The starting design is a 116-residue nanobody that sits against a largely helical face of its target, a putative Se/S carrier protein-like domain-containing protein from Treponema.

Target sequence: MKEYLITFHTHYDSLVCMRAVNKTDNAKTGELTAKLVPVPRSVSSSCGTALKLIFKEGLAFDKDYFSQFDYDAFYYLSEDGKYVEV

Starting design: QVQLVESGGGLVQPRGSLRLSCAASGFTSSISLMSWYRQAPGKEREMVSTINIRKGVTNYSDSVKGRFTISRDNAKNTVYLHMNSLKPEDTAVYYCNANVGNSDPWGQGTQVTVSS

Structure prediction before any mutation:
Amino acid sequence: MKEYLITFHTHYDSLVCMRAVNKTDNAKTGELTAKLVPVPRSVSSSCGTALKLIFKEGLAFDKDYFSQFDYDAFYYLSEDGKYVEV
Amino acid sequence: QVQLVESGGGLVQPRGSLRLSCAASGFTSSISLMSWYRQAPGKEREMVSTINIRKGVTNYSDSVKGRFTISRDNAKNTVYLHMNSLKPEDTAVYYCNANVGNSDPWGQGTQVTVSS
Repeated sequence: MKEYLITFHTHYDSLVCMRAVNKTDNAKTGELTAKLVPVPRSVSSSCGTALKLIFKEGLAFDKDYFSQFDYDAFYYLSEDGKYVEV
Repeated sequence: QVQLVESGGGLVQPRGSLRLSCAASGFTSSISLMSWYRQAPGKEREMVSTINIRKGVTNYSDSVKGRFTISRDNAKNTVYLHMNSLKPEDTAVYYCNANVGNSDPWGQGTQVTVSS
């Protein structure tokens, strides 16, 4: 299982991204889970909404797919529980 | 509150070309992405291409890369799909979609048939 977190400048942008991801084949089959969550405090002290992505084992992550969205930053959740910007 | 109308579908020979149009009306300033999807008989609706309205960044499915081009005329609130080198497997109903954040309305679809 691989976990990523996307931050956005606005709540609107997070909704656009979540809606698009949930229409993908991988999301429909449950291979990819996309949910809005509060921005973790370790990532930002500001209130806000982020998109959590969970990939089942064997599913490739394609960051270039996300270039079409207006996001702020992209993080990988390391095995020690820290978000590392990618 | 966004309405989408597709046009330009039809019957075309293999290796032919076709241009689809999707005209958006209503509260078009709320549109972030516009997309083309297609659905062949007995298959699920699949993404063909997307375009970010502000950034101009495009995305294509692997099955159409190099053959199809998406573009937008901002003054007309219209998105085009230029389809070249058409194959029988491109036969489908093509749908326009707009992502406006809190909803993602669809057009009625336009039929593209590539005859053998």

Residues are numbered sequentially along each chain, not by an antibody scheme. The binder's CDR1 loop lies against target Tyr12, Val16 and Phe69, while CDR2 meets the stretch from Ser67 to Asp70. CDR3 covers target Val16 and the positively charged Arg19 and Lys23.

All structures and outcomes here are computed, not measured, with each effect coming from a comparison of predicted interfaces. Each design is built on and judged against the best so far, called the reference.

## Design 1: D104I

What is D104I likely to do to binding?

Prediction: Likely diminish it. Binder Asp104, in CDR3, forms salt bridges with target Arg19 and Lys23. Isoleucine has no charge to offer either, which may be why the variant cannot be placed reliably on the target.

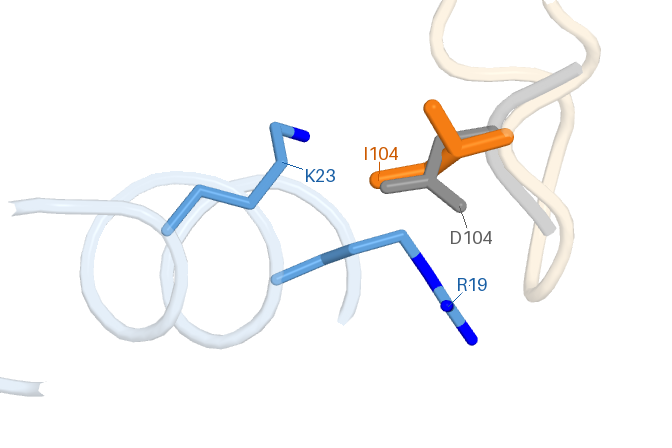
D104I overlaid on the reference pose, with the old side chain gray, the new one orange, and target Arg19 and Lys23 blue. Only one of the repeated predictions is pictured each time, with dashes for its possible hydrogen bonds; the text counts only contacts that most of the models share.

## Design 2: N99D

If we introduce N99D, should we expect the binder to improve?

Prediction: Yes, improvement is expected. In CDR3, Asn99 hydrogen-bonds to the backbone of target Val16 and rests against Val16 and Arg19. Aspartate gives up the hydrogen bond but stays against Val16 and forms a salt bridge with Arg19. That charge pairing plausibly drives the gain, though contacts also shift elsewhere, with CDR1 losing some and binder Asn52 and Asn102 gaining others. This design becomes the reference.

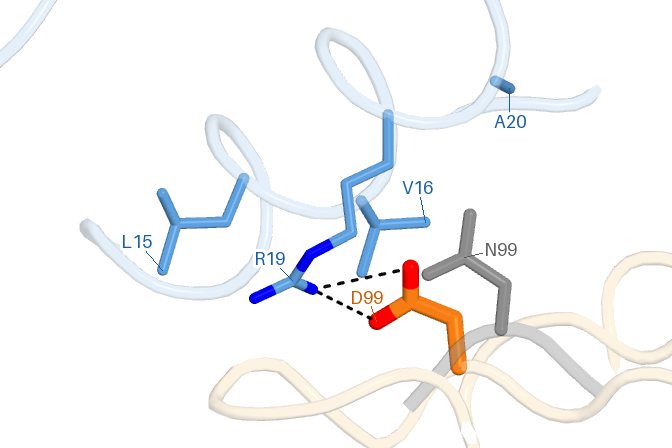
N99D beside target Val16 and Arg19.

## Design 3: K55R

Is K55R something I'd regret ordering, binding-wise?

Prediction: Probably, as modelled binding gets far worse. Lys55 in CDR2 hydrogen-bonds to the backbone of target Ser67 and Phe69. Arginine keeps the charge, yet no dependable complex emerges, and the contacts do not explain why.

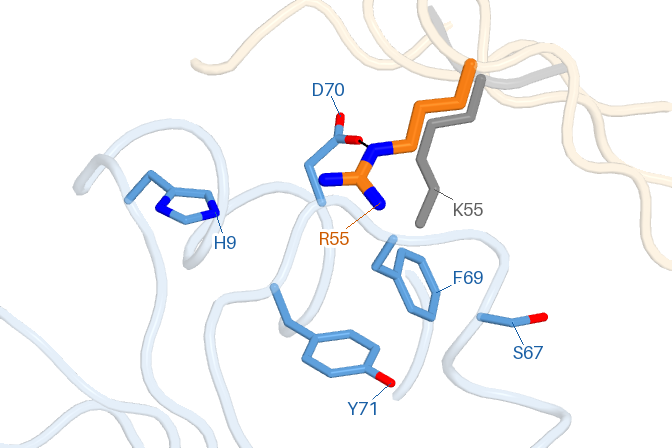
K55R near target Ser67, Phe69 and Asp70.

## Design 4: K55R and N102L

Is binding gained or reduced with K55R plus N102L?

Prediction: Greatly reduced. The CDR2 arginine now comes with leucine in place of CDR3's Asn102, which lies against target Tyr12. The binder's placement is again uncertain. Leucine does not rescue K55R, but its own effect cannot be separated out.

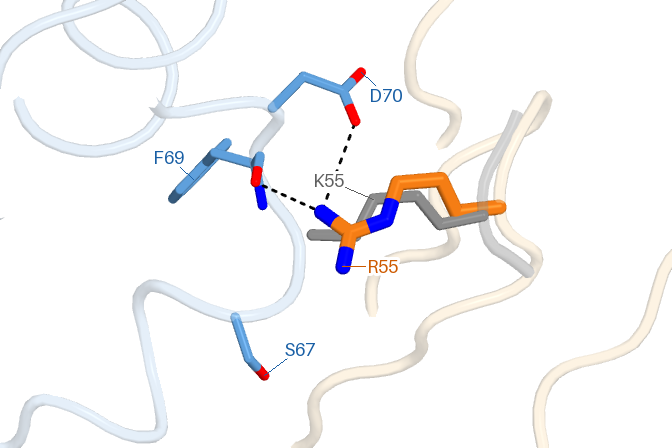
K55R in this double substitution, with target Ser67, Phe69 and Asp70.

## Design 5: I31L and K55R

What are I31L and K55R together likely to do to binding?

Prediction: Likely enhance it. Binder Arg55 keeps the backbone hydrogen bonds to target Ser67 and Phe69 and adds a salt bridge with Asp70. Position 31 in CDR1 makes no consistent target contact before or after. Since K55R alone fares badly, I31L makes the difference here, perhaps by changing how the loops settle. Both substitutions carry into the new reference.

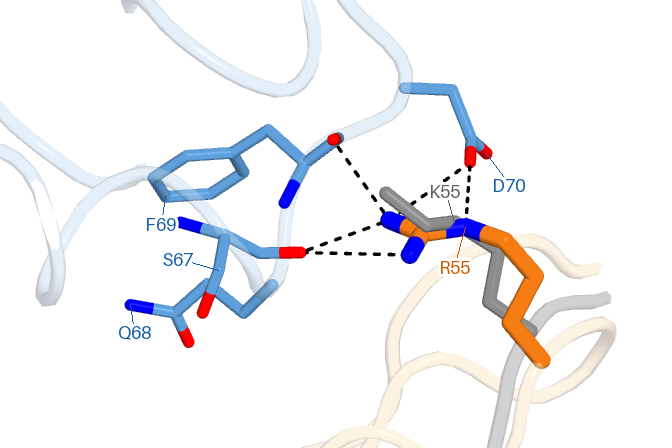
K55R in the design with I31L, facing target Ser67 through Asp70.

## Design 6: G101L

Should we expect an improvement from G101L?

Prediction: No, expect a steep decline. The backbone of CDR3's Gly101 hydrogen-bonds to target Arg19, and with leucine there is no convincing bound arrangement. Glycine may allow a turn that a bulky residue cannot adopt.

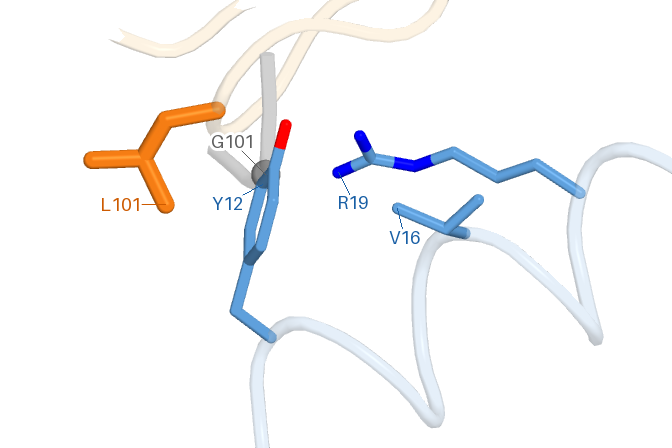
G101L near target Tyr12, Val16 and Arg19.

## Design 7: N97Q

Would I regret ordering N97Q?

Prediction: Probably, since expected binding falls sharply. Asn97 in CDR3 only grazes target Lys23, yet lengthening it by one carbon leaves the docking unresolved. So light a contact does not account for the loss.

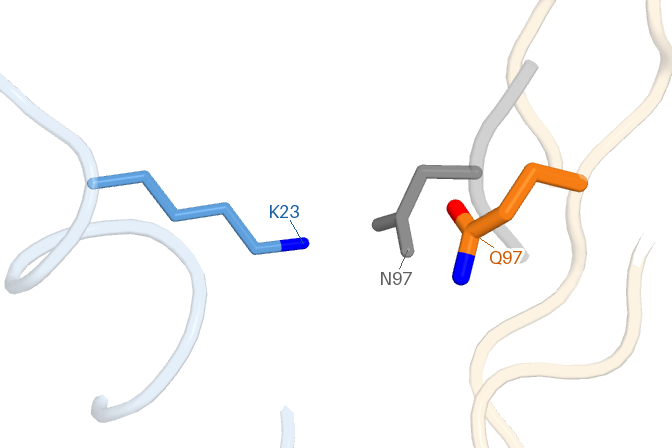
N97Q beside target Lys23.

## Design 8: S32G and L33V

Is binding gained or reduced with S32G and L33V?

Prediction: Much reduced, with no trustworthy placement. In CDR1, Ser32 brushes target Val16, while Leu33 nestles against Val16 and Phe69. Valine may be too short for that hydrophobic patch, and glycine may loosen the loop, but neither can be blamed individually.

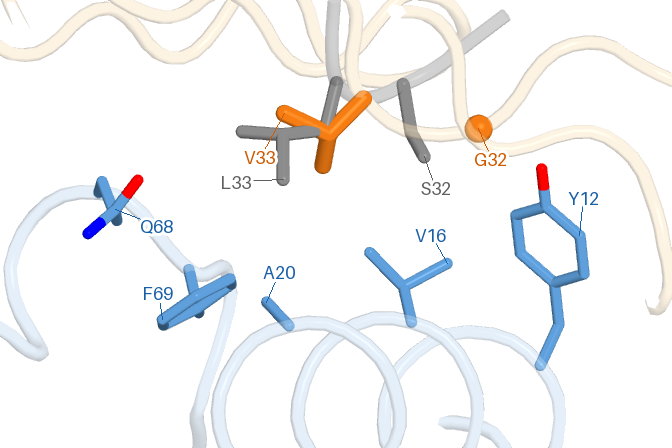
S32G and L33V with target Tyr12, Val16 and Phe69.

## Design 9: D104Y

What is D104Y likely to do to binding?

Prediction: Likely diminish it severely. In this reference, binder Asp104 leans on target Arg19 and pairs with Lys23. Tyrosine, like isoleucine earlier, yields no reliable complex, suggesting that the negative charge matters here.

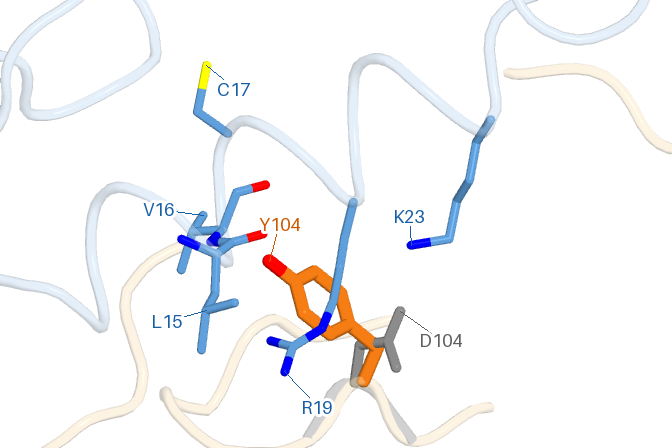
D104Y overlaid on the reference pose, near target Arg19 and Lys23.

## Design 10: S32E

If we introduce S32E, should the binder improve?

Prediction: No, expect a large decline. Binder Ser32 has only glancing contact with target Val16, and glutamate leaves the binding mode in doubt. A longer, acidic side chain might crowd this spot or be repelled by target Asp13.

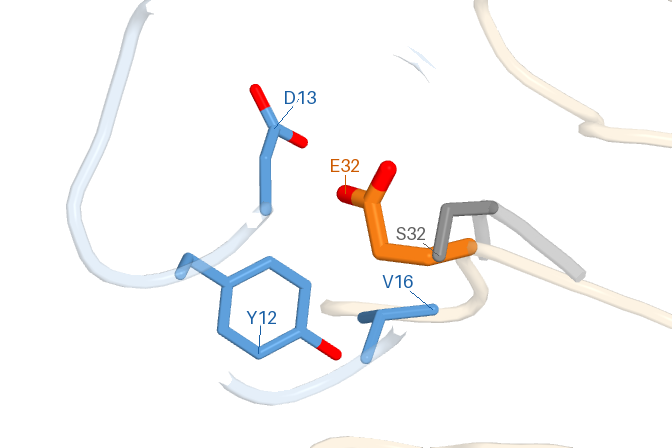
S32E near target Tyr12, Asp13 and Val16.

## Design 11: R55I

Is R55I an order I'd regret?

Prediction: Probably, as modelled binding gets worse. Isoleucine still touches target Asp70, but loses the salt bridge to it and the hydrogen bonds to the Ser67 and Phe69 backbone. Binder Asn52 also loses its bond to Asp70. New hydrogen bonds from CDR1 to target Tyr12 apparently do not compensate.

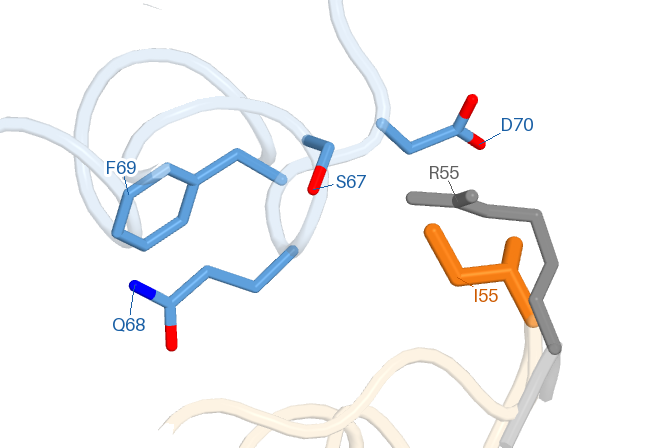
R55I beside target Ser67 through Asp70.

## Design 12: S103W

Is binding gained or reduced with S103W?

Prediction: Sharply reduced. Serine and tryptophan at this CDR3 position both just skim target Arg19, and binder Asn97 even gains a hydrogen bond to target Lys23. The contacts leave this drop unexplained.

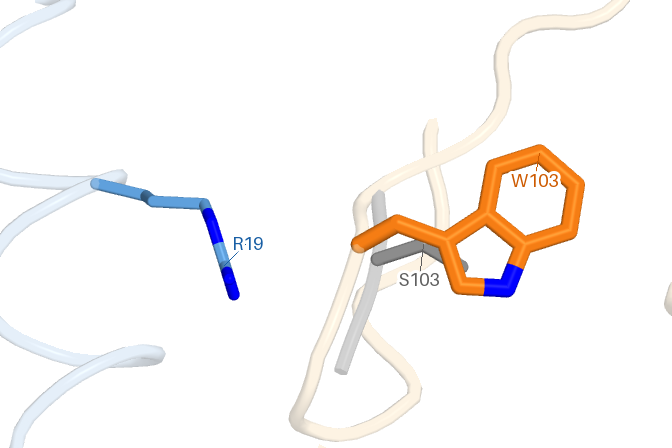
S103W beside target Arg19.

## Design 13: N52S

How is N52S likely to affect binding?

Prediction: It likely weakens it greatly. Asn52 in CDR2 hydrogen-bonds to target Asp70 and the backbone of Gln68. Serine is polar too, but may be too short to bridge them, and the variant finds no clear position on the target.

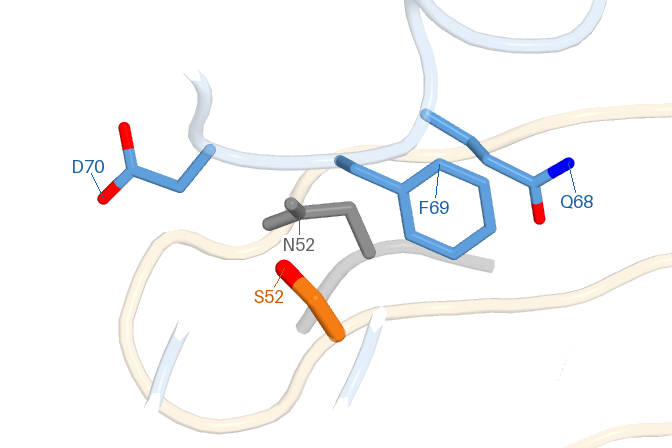
N52S with target Gln68, Phe69 and Asp70.

## Design 14: S32Y and N59D

If we combine S32Y and N59D, should we expect improvement?

Prediction: No, expect a major decline. Tyrosine adds bulk where binder Ser32 grazes target Val16, and aspartate adds charge where CDR2's Asn59 rests on target Gln68. Either or both could explain why no credible complex forms.

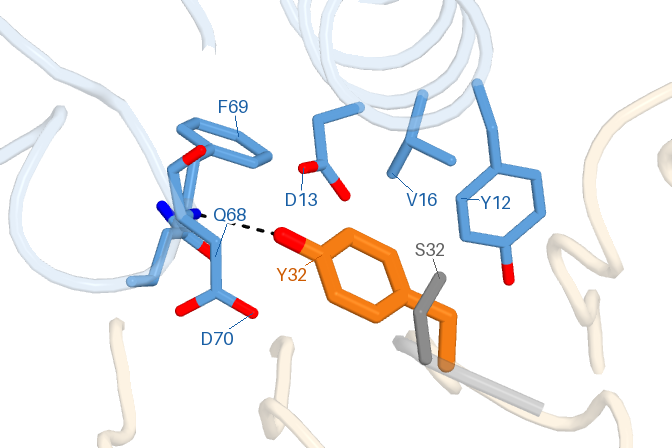
S32Y from this pair, with target Tyr12, Asp13 and Val16.

## Design 15: V57T

Would I regret ordering V57T?

Prediction: Probably, because computed binding is far poorer. Val57 in CDR2 sits against target Ser67 and Gln68. Threonine has nearly the same shape but trades a methyl for a hydroxyl, and the fit becomes uncertain. The contact seems to need a nonpolar surface.

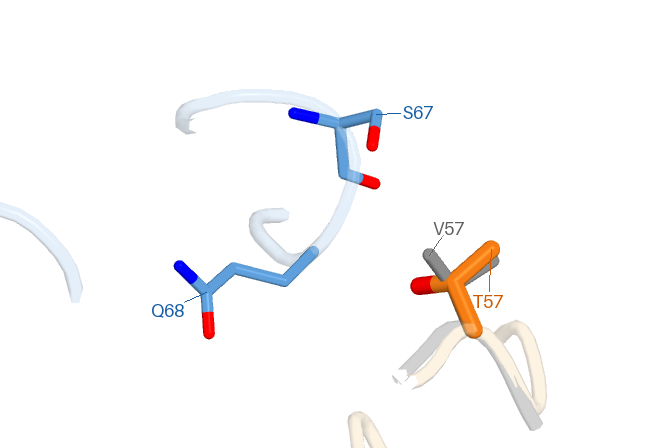
V57T overlaid on the reference pose, beside target Ser67 and Gln68.

## Design 16: L33Q and S103D

Is binding gained or reduced with L33Q and S103D?

Prediction: Heavily reduced, with no settled docking. Glutamine brings a polar group to where binder Leu33 meets target Val16 and Phe69, while aspartate replaces a serine at the edge of target Arg19. Lost hydrophobic contact is a plausible cause, but neither substitution is tested alone.

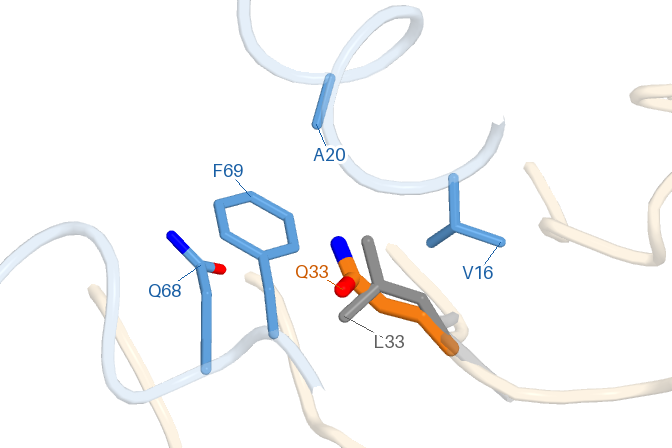
L33Q overlaid on the reference pose, near target Val16 and Phe69.

## Design 17: N59S

What is N59S likely to do to binding?

Prediction: Likely diminish it greatly. Binder Asn59 lies against target Gln68, whereas serine scarcely reaches Gln68 and Tyr65. The shorter side chain probably leaves this part of the interface underfilled.

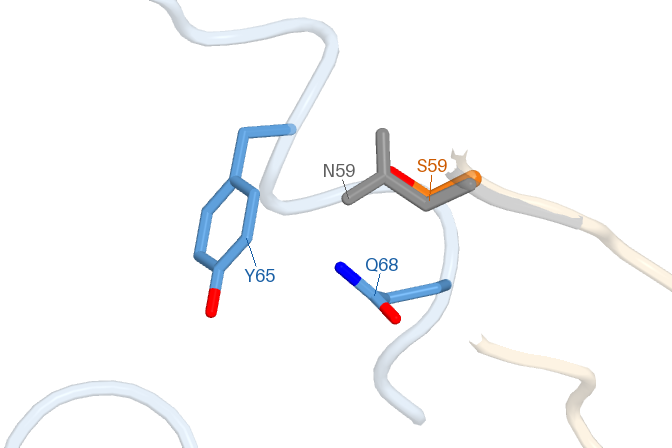
N59S near target Tyr65 and Gln68.

## Design 18: V100D

If we introduce V100D, should we expect the binder to improve?

Prediction: Yes, improvement is expected. Neither residue at this CDR3 position contacts the target consistently. Elsewhere, binder Asp104 gains a salt bridge with target Arg19, and binder Ser32 settles against target Val16. The benefit therefore looks indirect, perhaps through loop shape or extra negative charge near a positive patch. V100D joins the reference.

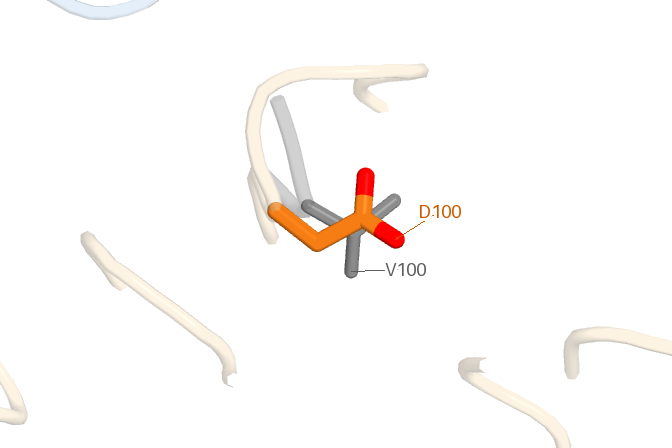
V100D, with no target residue close enough to draw.

## Design 19: R55K

Is R55K something I'd regret ordering, binding-wise?

Prediction: Not really, as predicted binding is about the same. Lysine keeps the backbone hydrogen bonds to target Ser67 and Phe69 and the salt bridge with Asp70. Either positive residue seems to serve in this setting, and the reference keeps Arg55.

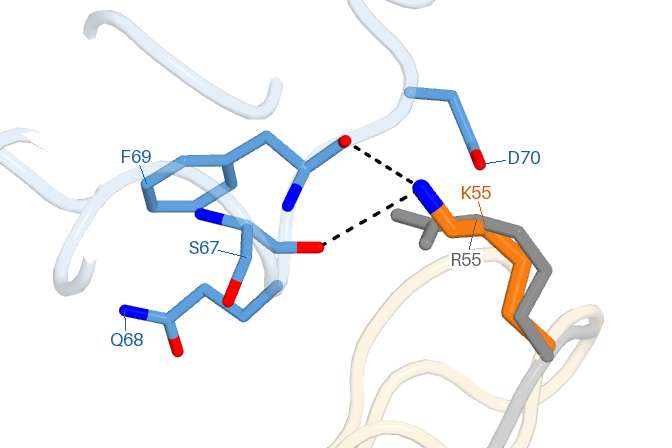
R55K beside target Ser67 through Asp70.

## What this target wants

The best overall is design 18, which carries I31L, K55R, N99D and V100D. It is predicted to bind far better than the start, and its interface is modelled with confidence.

Final design: QVQLVESGGGLVQPRGSLRLSCAASGFTSSLSLMSWYRQAPGKEREMVSTINIRRGVTNYSDSVKGRFTISRDNAKNTVYLHMNSLKPEDTAVYYCNADDGNSDPWGQGTQVTVSS

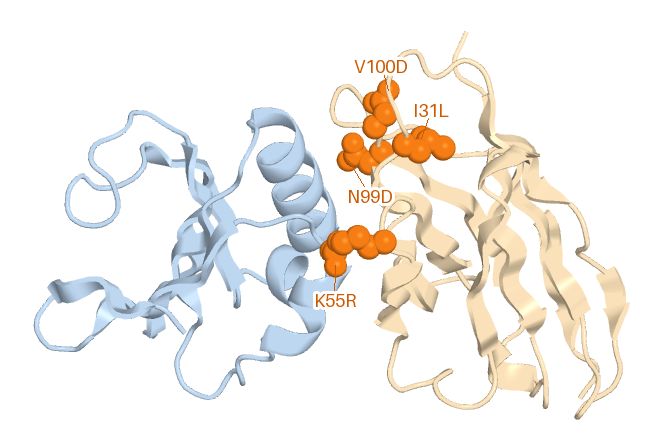
The final complex, with the target pale blue, the binder pale orange and the side chains that differ from the start as orange spheres.

The predictions favor an acidic CDR3 facing target Arg19 and Lys23. Binder Asp99 and Asp104 supply the salt bridges, Gly101 adds a backbone hydrogen bond, and Asp100 appears to help indirectly. In CDR1, they favor keeping hydrophobic Leu33 against target Val16 and Phe69, beside a small Ser32, although position 33 is only ever changed alongside another. Leu31 helps in the presence of Arg55 despite making no steady contact.

Along target Ser67 to Asp70, the predictions favor a closely fitted CDR2, with Asn52 for hydrogen bonds, nonpolar Val57, Asn59 against target Gln68, and a positive side chain at 55. Lysine and arginine do about equally well there in the final setting.

The predictions argue against removing the charge at binder positions 55 or 104, shortening 52 or 59, or making 57 polar. They also disfavor the larger side chains tried at 32, 97, 101 and 103, so a residue with little side-chain contact is not necessarily free to change.